The target is a transglycosylase SLT domain-containing protein from Streptomyces.

Target sequence: MRRRIRAVFIEAPDRAVAIADCQSFLDPPHILPNINGTRNWGLFQISDARLKELGGTPGKALDPEWNIHAAKRLWSRDRDFGDWPHCDRAFRGSPSPSPSP

Starting antibody Fv, numbered sequentially along each chain (H: heavy, L: light; unprefixed residues are the target's): VH: QVQLPESGPRLVKPSETLSLTCSVSGESVNSRRYGWTWIRQHPGKGLEWIGNIFYSGRTDYSPSLKTRLTISIDTSKNQFYLRLNSATAADTAVYYCARTPLGGGSEEGPIGAMDVWGQGTTVTVSS VL: DIVMTQSPLSLPVTPGEPASISCRSSQSLLRSNKNTYLDWYLQKPGQSPQLLIYLVSIRFSGVPDRFSGSGSGTYFTLKISRVEAEDVGVYYCMQSYDDYDTFGQGTKVEIK

Predicted starting complex, target first:
């Protein structure tokens, strides 16, 4: 999983891996239900609202390749991890963690 | 049951270092899921955010305290710490530690909020 | 720094009546993920603060439904539909938009 994320986030590979790990434990089928009935889906915890904007579905969001590329699209708007501010806050400005094979 | 008891000296002399410990139980301070936060409350006043530390060792400090403030973490003891140098009477307060969810988990969490608080410890800075 | 301003600072209430507290931020708390990072806490007399509401309007686990939050951008409201005696204490709004969290000054709710 780490290699797949790094291959898409060539501009910030270590930070992208750290955010996915913080969001989902790098677990592609990870789903977080919200109290309001909405859900966050997959590796980068893409919300129902963002899925609609990206033309995605729950099934697509649980596919790791789709989820990683969807997250890259969200990242590309401002070229930052502002969609994941609290996981990014934990990692922003820190040395990149060593990947665990 | 996550618990966050604060401990440390109740009396600190002016110019000395105020040092506090938050002992975490029921959760690892090395979790990628949480940040660890210090807050204080001056007598008869409101809450003041002091700063936080994350599993990565990264810290955020209140700008008003940054020059005197160190927050650190010891994963082997499952504790995190507050050190405030050059204490003055203005540092007299109740000090709380708290947990802040960052993301992830099997259930919806209050991301960015402080969902578990310690009981607080009173520190008096006085001659 | 993001300055959080509460109004009123003191709110005497009669049990059974509604209460409303406002909170204003010096900048928008809306992030690109469509979440607004504004929370409410209650500190009952002699207790540690407790989380009531996060992300503007989501009640924390165990919080009664008489508490509700609303607002957007820079202006936020906490409402208690029918105040109970156990609701007395100091209410704080807080923002966690970026690297520095800040609290409002607090609103003391007490029985008339």
């Amino acid at each position: 999983m780490r290699r797949r994320i790094r291959a898409v986030f060539i501009e910030a590979p270590d930070r992208a891996v750290a955010i996915a790990d913080c969001q989902s434990f790098l677990d592609p089928p990870h789903i977080l239900p919200n109290i309001n009935g909405t859900r966050n889906w997959g590796l980068f915890q893409i919300s129902d609202a963002r899925l609609k904007e990206l033309g995605g579905t729950p099934g697509k969001a649980l596919d790791p390749e789709w989820n990683i590329h969807a997250a890259k699209r969200l990242w590309s708007r401002d070229r930052d991890f502002g969609d994941w501010p609290h996981c990014d806050r934990a990692f922003r400005g820190s040395p990149s963690p060593s990947p665990s094979p | 049951q996550v618990q966050l008891p604060e401990s440390g000296p109740r009396l600190v002399k002016p110019s000395e270092t105020l040092s506090l410990t938050c002992s975490v139980s029921g959760e690892s301070v090395n979790s990628r899921r949480y940040g660890w936060t210090w807050i204080r409350q001056h007598p008869g006043k409101g809450l003041e955010w002091i700063g936080n530390i994350f599993y990565s060792g990264r810290t955020d400090y209140s700008p008003s305290l940054k020059t005197r403030l160190t927050i650190s973490i010891d994963t082997s003891k499952n504790q995190f710490y507050l050190r405030l140098n050059s204490a003055t009477a203005a540092d007299t307060a109740v000090y709380y530690c708290a947990r802040t969810p960052l993301g992830g988990g099997s259930e919806e969490g209050p991301i960015g909020a402080m969902d578990v608080w310690g009981q607080g410890t009173t520190v008096t800075v006085s001659s | 720094d993001i300055v959080m301003t509460q109004s009123p600072l003191s709110l005497p209430v009669t049990p059974g009546e509604p209460a409303s507290i406002s909170c204003r931020s010096s900048q928008s708390l809306l992030r690109s993920n469509k979440n607004t990072y504004l929370d409410w806490y209650l500190q009952k007399p002699g207790q540690s603060p407790q989380l009531l509401i996060y992300l503007v309007s989501i009640r924390f686990s165990g919080v009664p439904d008489r508490f509700s939050g609303s607002g957007s951008g820079t202006y936020f409201t906490l409402k208690i539909s029918r105040v109970e005696a156990e609701d007395v204490g100091v209410y704080y709004c807080m923002q966690s938009y970026d690297d520095y969290d800040t609290f409002g000054q607090g609103t003391k709710v007490e029985i008339k």

All structures and binding effects here are computational predictions, not experimental measurements.

Step 1 is H:L102I, in CDR-H3, where the leucine rests against C22 and H86. I'd call it a predicted winner for binding, and it becomes the reference. Isoleucine touches the same residues, so the contacts don't explain the gain, though its branching may fit better.

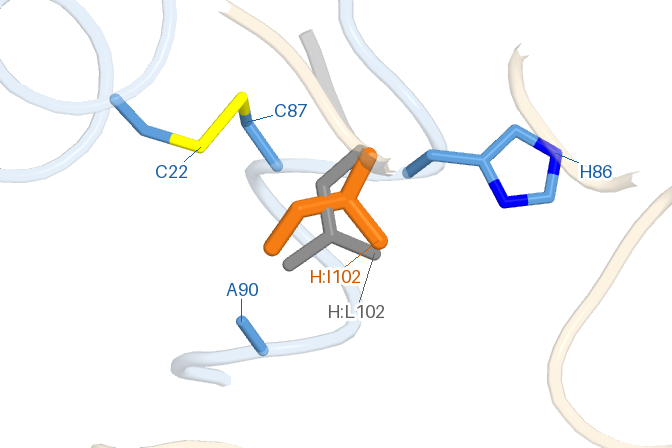
H:L102I beside C22 and H86, with the old side chain gray, the new one orange and target residues blue. These views use one predicted model apiece and draw its polar contacts as dashes; only those that persist from model to model count as bonds in the text.

Step 2 pairs H:G104D in CDR-H3 with L:Y54T in the framework. The glycine grazes C22 and Q23, and the tyrosine grazes I35. What this variant is predicted to do to binding is reduce it, so the reference stands. The aspartate lies against L32, perhaps a poor neighbor for a charge, while the threonine still only brushes I35. Either could be responsible.

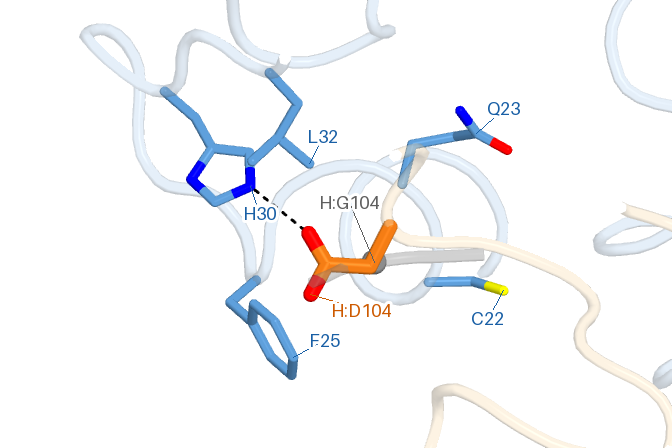
H:G104D near C22, Q23 and L32.

Step 3 is H:F54Y, in CDR-H2, where the ring leans on R89 and A90. As a variant of the reference, it is a stronger predicted binder and is carried forward. Tyrosine keeps the packing and hydrogen-bonds to R89, which H:N52 lets go. Nearby, H:G57 and H:R58 gain contacts along G93 to S96. The hydroxyl probably helps by giving arginine a polar partner without sacrificing the ring.

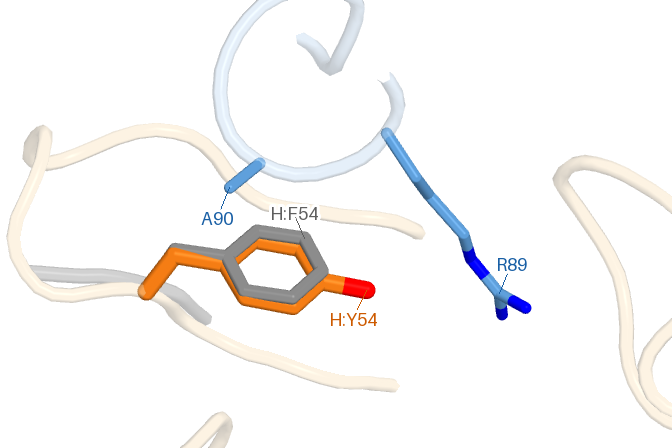
H:F54Y with R89 and A90.

Step 4 is L:N33H, in CDR-L1. The asparagine sits against D83 and hydrogen-bonds to its backbone. I'd call this a predicted loser, and the reference stays. Histidine leaves D83 and merely skims R50, while CDR-H2 loses bonds to G93 and S96. The ring likely cannot reproduce the compact amide's geometry.

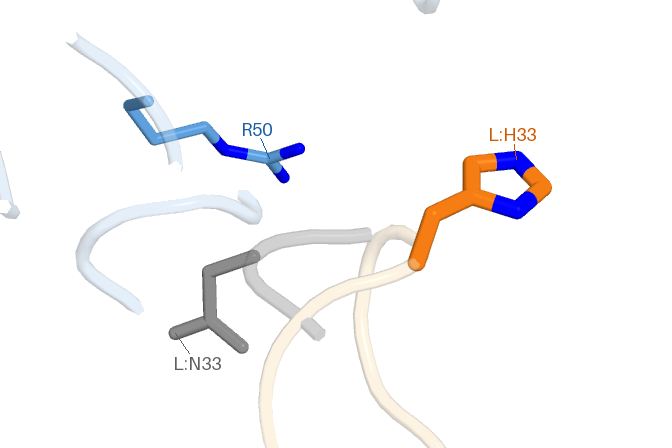
L:N33H near R50, with the old binder laid onto the new pose.

Step 5 combines H:N52E and H:Y54M in CDR-H2. The asparagine hardly reaches R89, while the tyrosine bonds to it and packs against it and A90. The predicted effect on binding is a large reduction, and both are dropped. Glutamate forms a salt bridge with R89, but methionine keeps only the packing, and the L:D98 bridge to R92 disappears. Losing the tyrosine may outweigh the new ion pair, though the changes aren't separated.

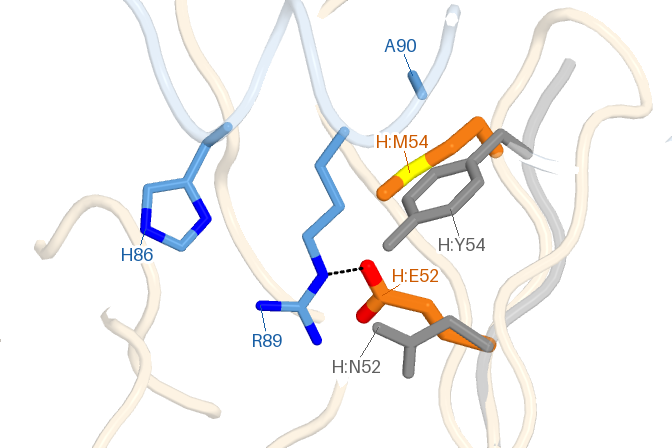
H:N52E and H:Y54M around H86, R89 and A90.

Step 6 is H:I102S, replacing the isoleucine that contacts C22 and H86. This variant is a weaker predicted binder than the reference and is set aside. Serine retains H86 but loses C22, and is probably too small and polar to fill the space.

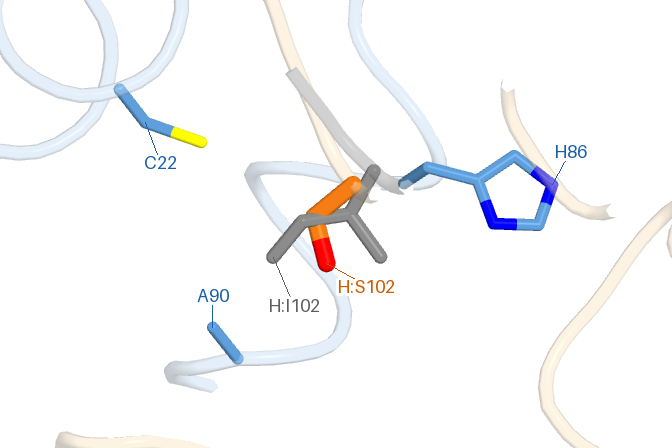
H:I102S with C22, H86 and A90.

Step 7 is H:E108G, in CDR-H3. The glutamate touches N34 and hydrogen-bonds to the backbone of I35. I'd call it neutral for predicted binding, and the reference keeps glutamate. Glycine makes a backbone-to-backbone bond with P33 instead, suggesting that the loop can hold this stretch without the side chain.

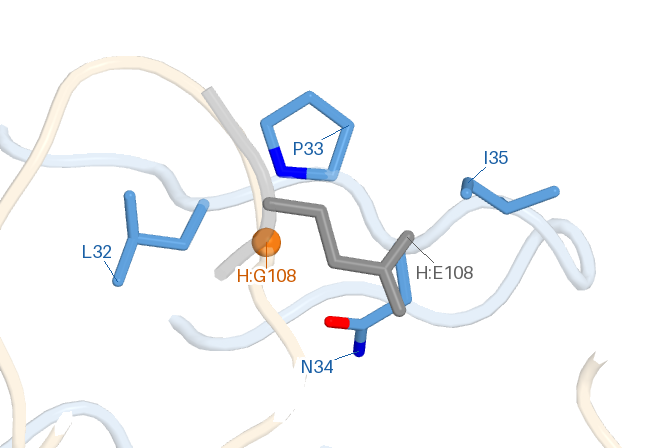
H:E108G alongside P33, N34 and I35.

Step 8 is L:D101N, in CDR-L3, where the aspartate forms a salt bridge with R89. What it does to predicted binding is essentially nothing, so aspartate stays. Asparagine hydrogen-bonds to R89, which apparently suffices, even though L:D98 loses its bridge to R92.

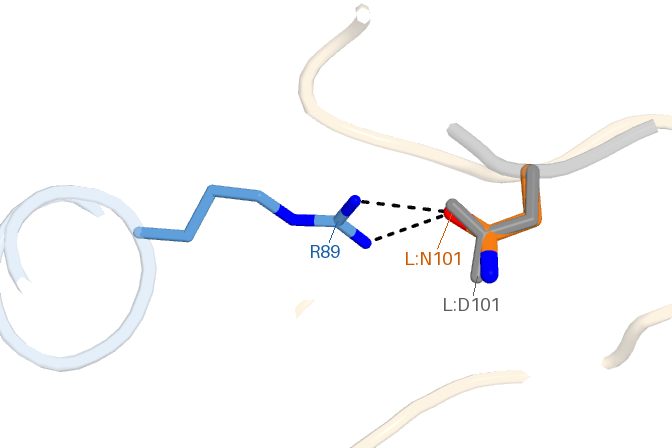
L:D101N next to R89.

Step 9 is H:T59K, in CDR-H2. The threonine bonds to the backbone of S94 through both its own backbone and its hydroxyl. The variant is expected to bind more weakly than the reference and is not kept. Lysine finds no stable partner, and neighboring bonds to G93 and S96 vanish. The short hydroxyl side chain seems to help pin this target loop.

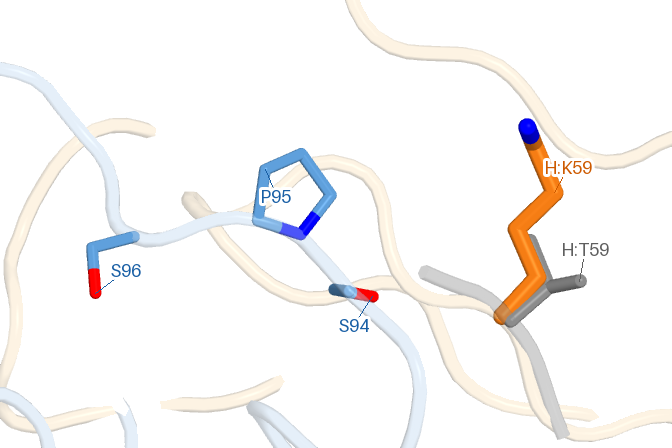
H:T59K by S94, P95 and S96.

Step 10 joins H:G103Y in CDR-H3 with L:Y54F in the framework. The glycine only skims C22 and C87, and the tyrosine skims I35. I'd call the pair a predicted winner by a wide margin, and it becomes the reference. H:Y103 spreads across Q23, F25 and L32 and hydrogen-bonds to H30, while L:F54 makes no lasting contact. Covering that partly hydrophobic patch is the likelier explanation, but neither change is tested alone.

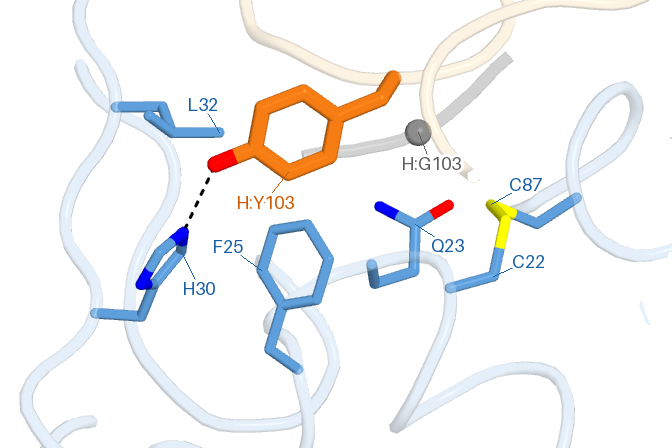
H:G103Y among Q23, F25, H30 and L32.

Step 11 is H:I102L, restoring leucine where isoleucine now rests on H86. The predicted effect is to reduce binding sharply, so isoleucine stays. Leucine touches C22 instead of H86, and CDR-H2 loses packing against A90 and F91. As in step 1, shape seems to matter, since these side chains are equal in size.

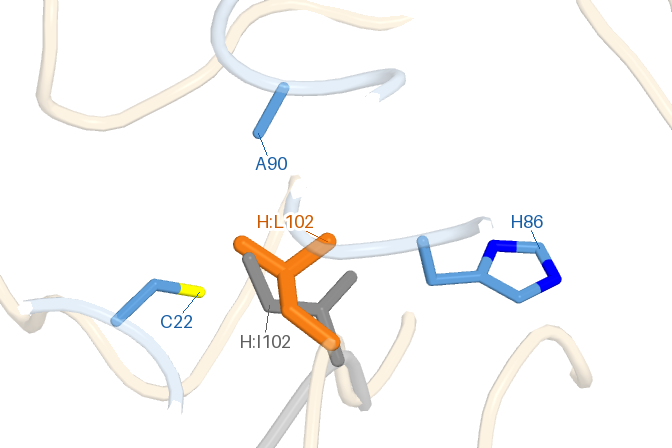
H:I102L with C22, H86 and A90.

Step 12 combines H:S56N in CDR-H2 with H:I102L. The serine bonds to the backbone of A90 and touches F91, and the isoleucine contacts H86. This variant is a far weaker predicted binder and is discarded. Asparagine keeps the bond but loses F91, leucine touches C22 and H86, and H:Y103 loses F25 and H30. Given step 11, leucine alone could account for the drop.

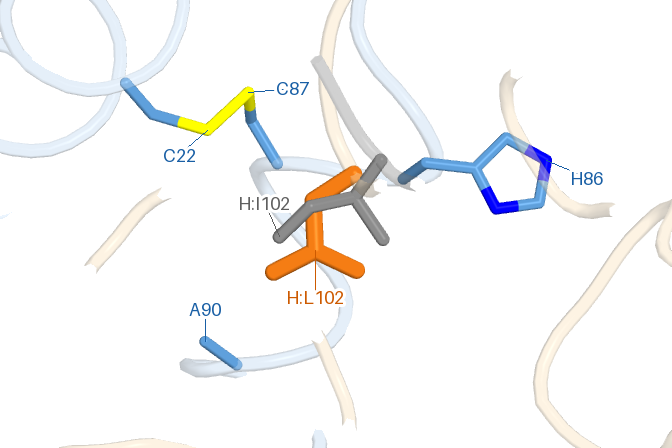
H:I102L near C22, H86, C87 and A90.

Step 13 pairs H:S56N with L:D98T in CDR-L3. The serine contacts A90 and F91, while the aspartate has a backbone bond to R89 and a salt bridge with R92. I'd call this a heavy predicted loser, leaving the reference unchanged. Both backbone-involving bonds survive, but asparagine loses F91 and threonine cannot bridge to R92. That bridge also disappears in step 8 without evident cost, so it may not be the whole explanation.

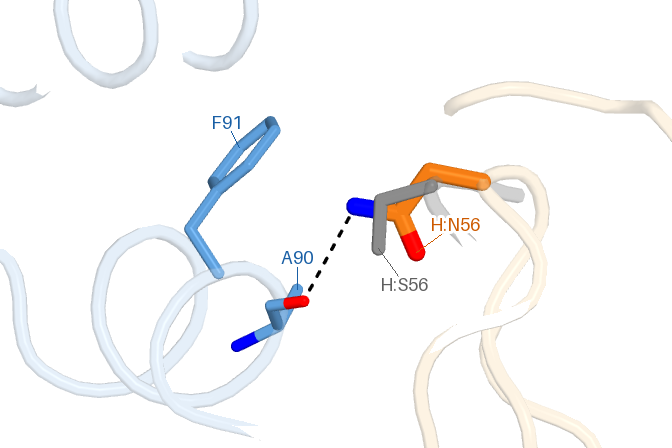
H:S56N beside A90 and F91.

Step 14 is L:D101S, replacing the aspartate paired with R89. What it does to predicted binding is reduce it greatly, and aspartate stays. Serine makes no steady contact, and H:D60 stops packing against R89. Read alongside step 8, on an earlier reference, this suggests that reaching R89 matters more than carrying a charge.

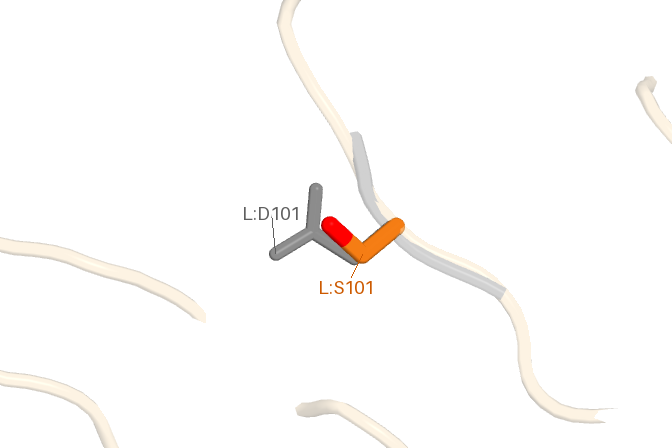
L:D101S, with the old binder laid onto the new pose and no target residue close enough to draw.

Step 15 combines H:S56N with L:S32K in CDR-L1. H:S56 contacts A90 and F91, while L:S32 hydrogen-bonds to D83 and, through its backbone, to R50. The variant is a much weaker predicted binder than the reference and is not adopted. Asparagine keeps both partners this time, and lysine trades the D83 hydrogen bonds for salt bridges with D78, D80 and D83. Some packing is lost elsewhere, but the contacts don't clearly explain so large a drop or say which change causes it.

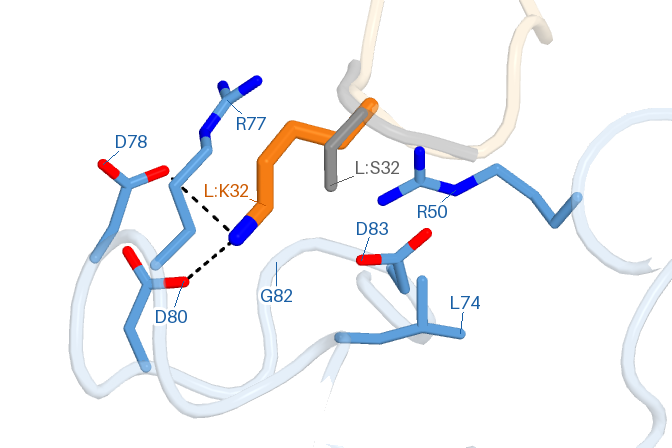
L:S32K among R50, D78, D80 and D83.

The best design overall is the step 10 reference, carrying H:F54Y, H:L102I, H:G103Y and L:Y54F. It is predicted to bind far better than the start, with a confidently modelled interface.

Final sequence: VH: QVQLPESGPRLVKPSETLSLTCSVSGESVNSRRYGWTWIRQHPGKGLEWIGNIYYSGRTDYSPSLKTRLTISIDTSKNQFYLRLNSATAADTAVYYCARTPIYGGSEEGPIGAMDVWGQGTTVTVSS VL: DIVMTQSPLSLPVTPGEPASISCRSSQSLLRSNKNTYLDWYLQKPGQSPQLLIFLVSIRFSGVPDRFSGSGSGTYFTLKISRVEAEDVGVYYCMQSYDDYDTFGQGTKVEIK

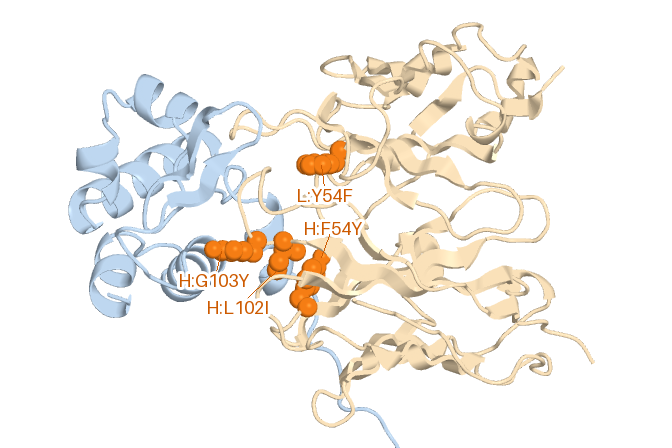
The final complex, with the target pale blue, the binder pale orange and side chains that differ from the start as orange spheres.

The predictions favor a binder that grips the target's H86 to R92 helix. That means isoleucine at H:102 against H86, tyrosine at H:54 against R89 and A90, and a side chain at L:101 that reaches R89, whether aspartate or asparagine. Acidic H:D60, L:D98 and L:D99 complement R89 and R92. On the flanks, the models favor compact polar residues, with H:T59 at S94 and L:N33 at D83, and probably tyrosine at H:103 over F25 and L32. The side chain at H:108 appears dispensable.

The predictions disfavor leucine or serine at H:102, serine at L:101, lysine at H:59 and histidine at L:33. H:S56N is suspect, since every variant carrying it fares far worse, but it is never tested alone. Finally, a new salt bridge does not guarantee better predicted binding: this target seems to reward close fit more than added charge.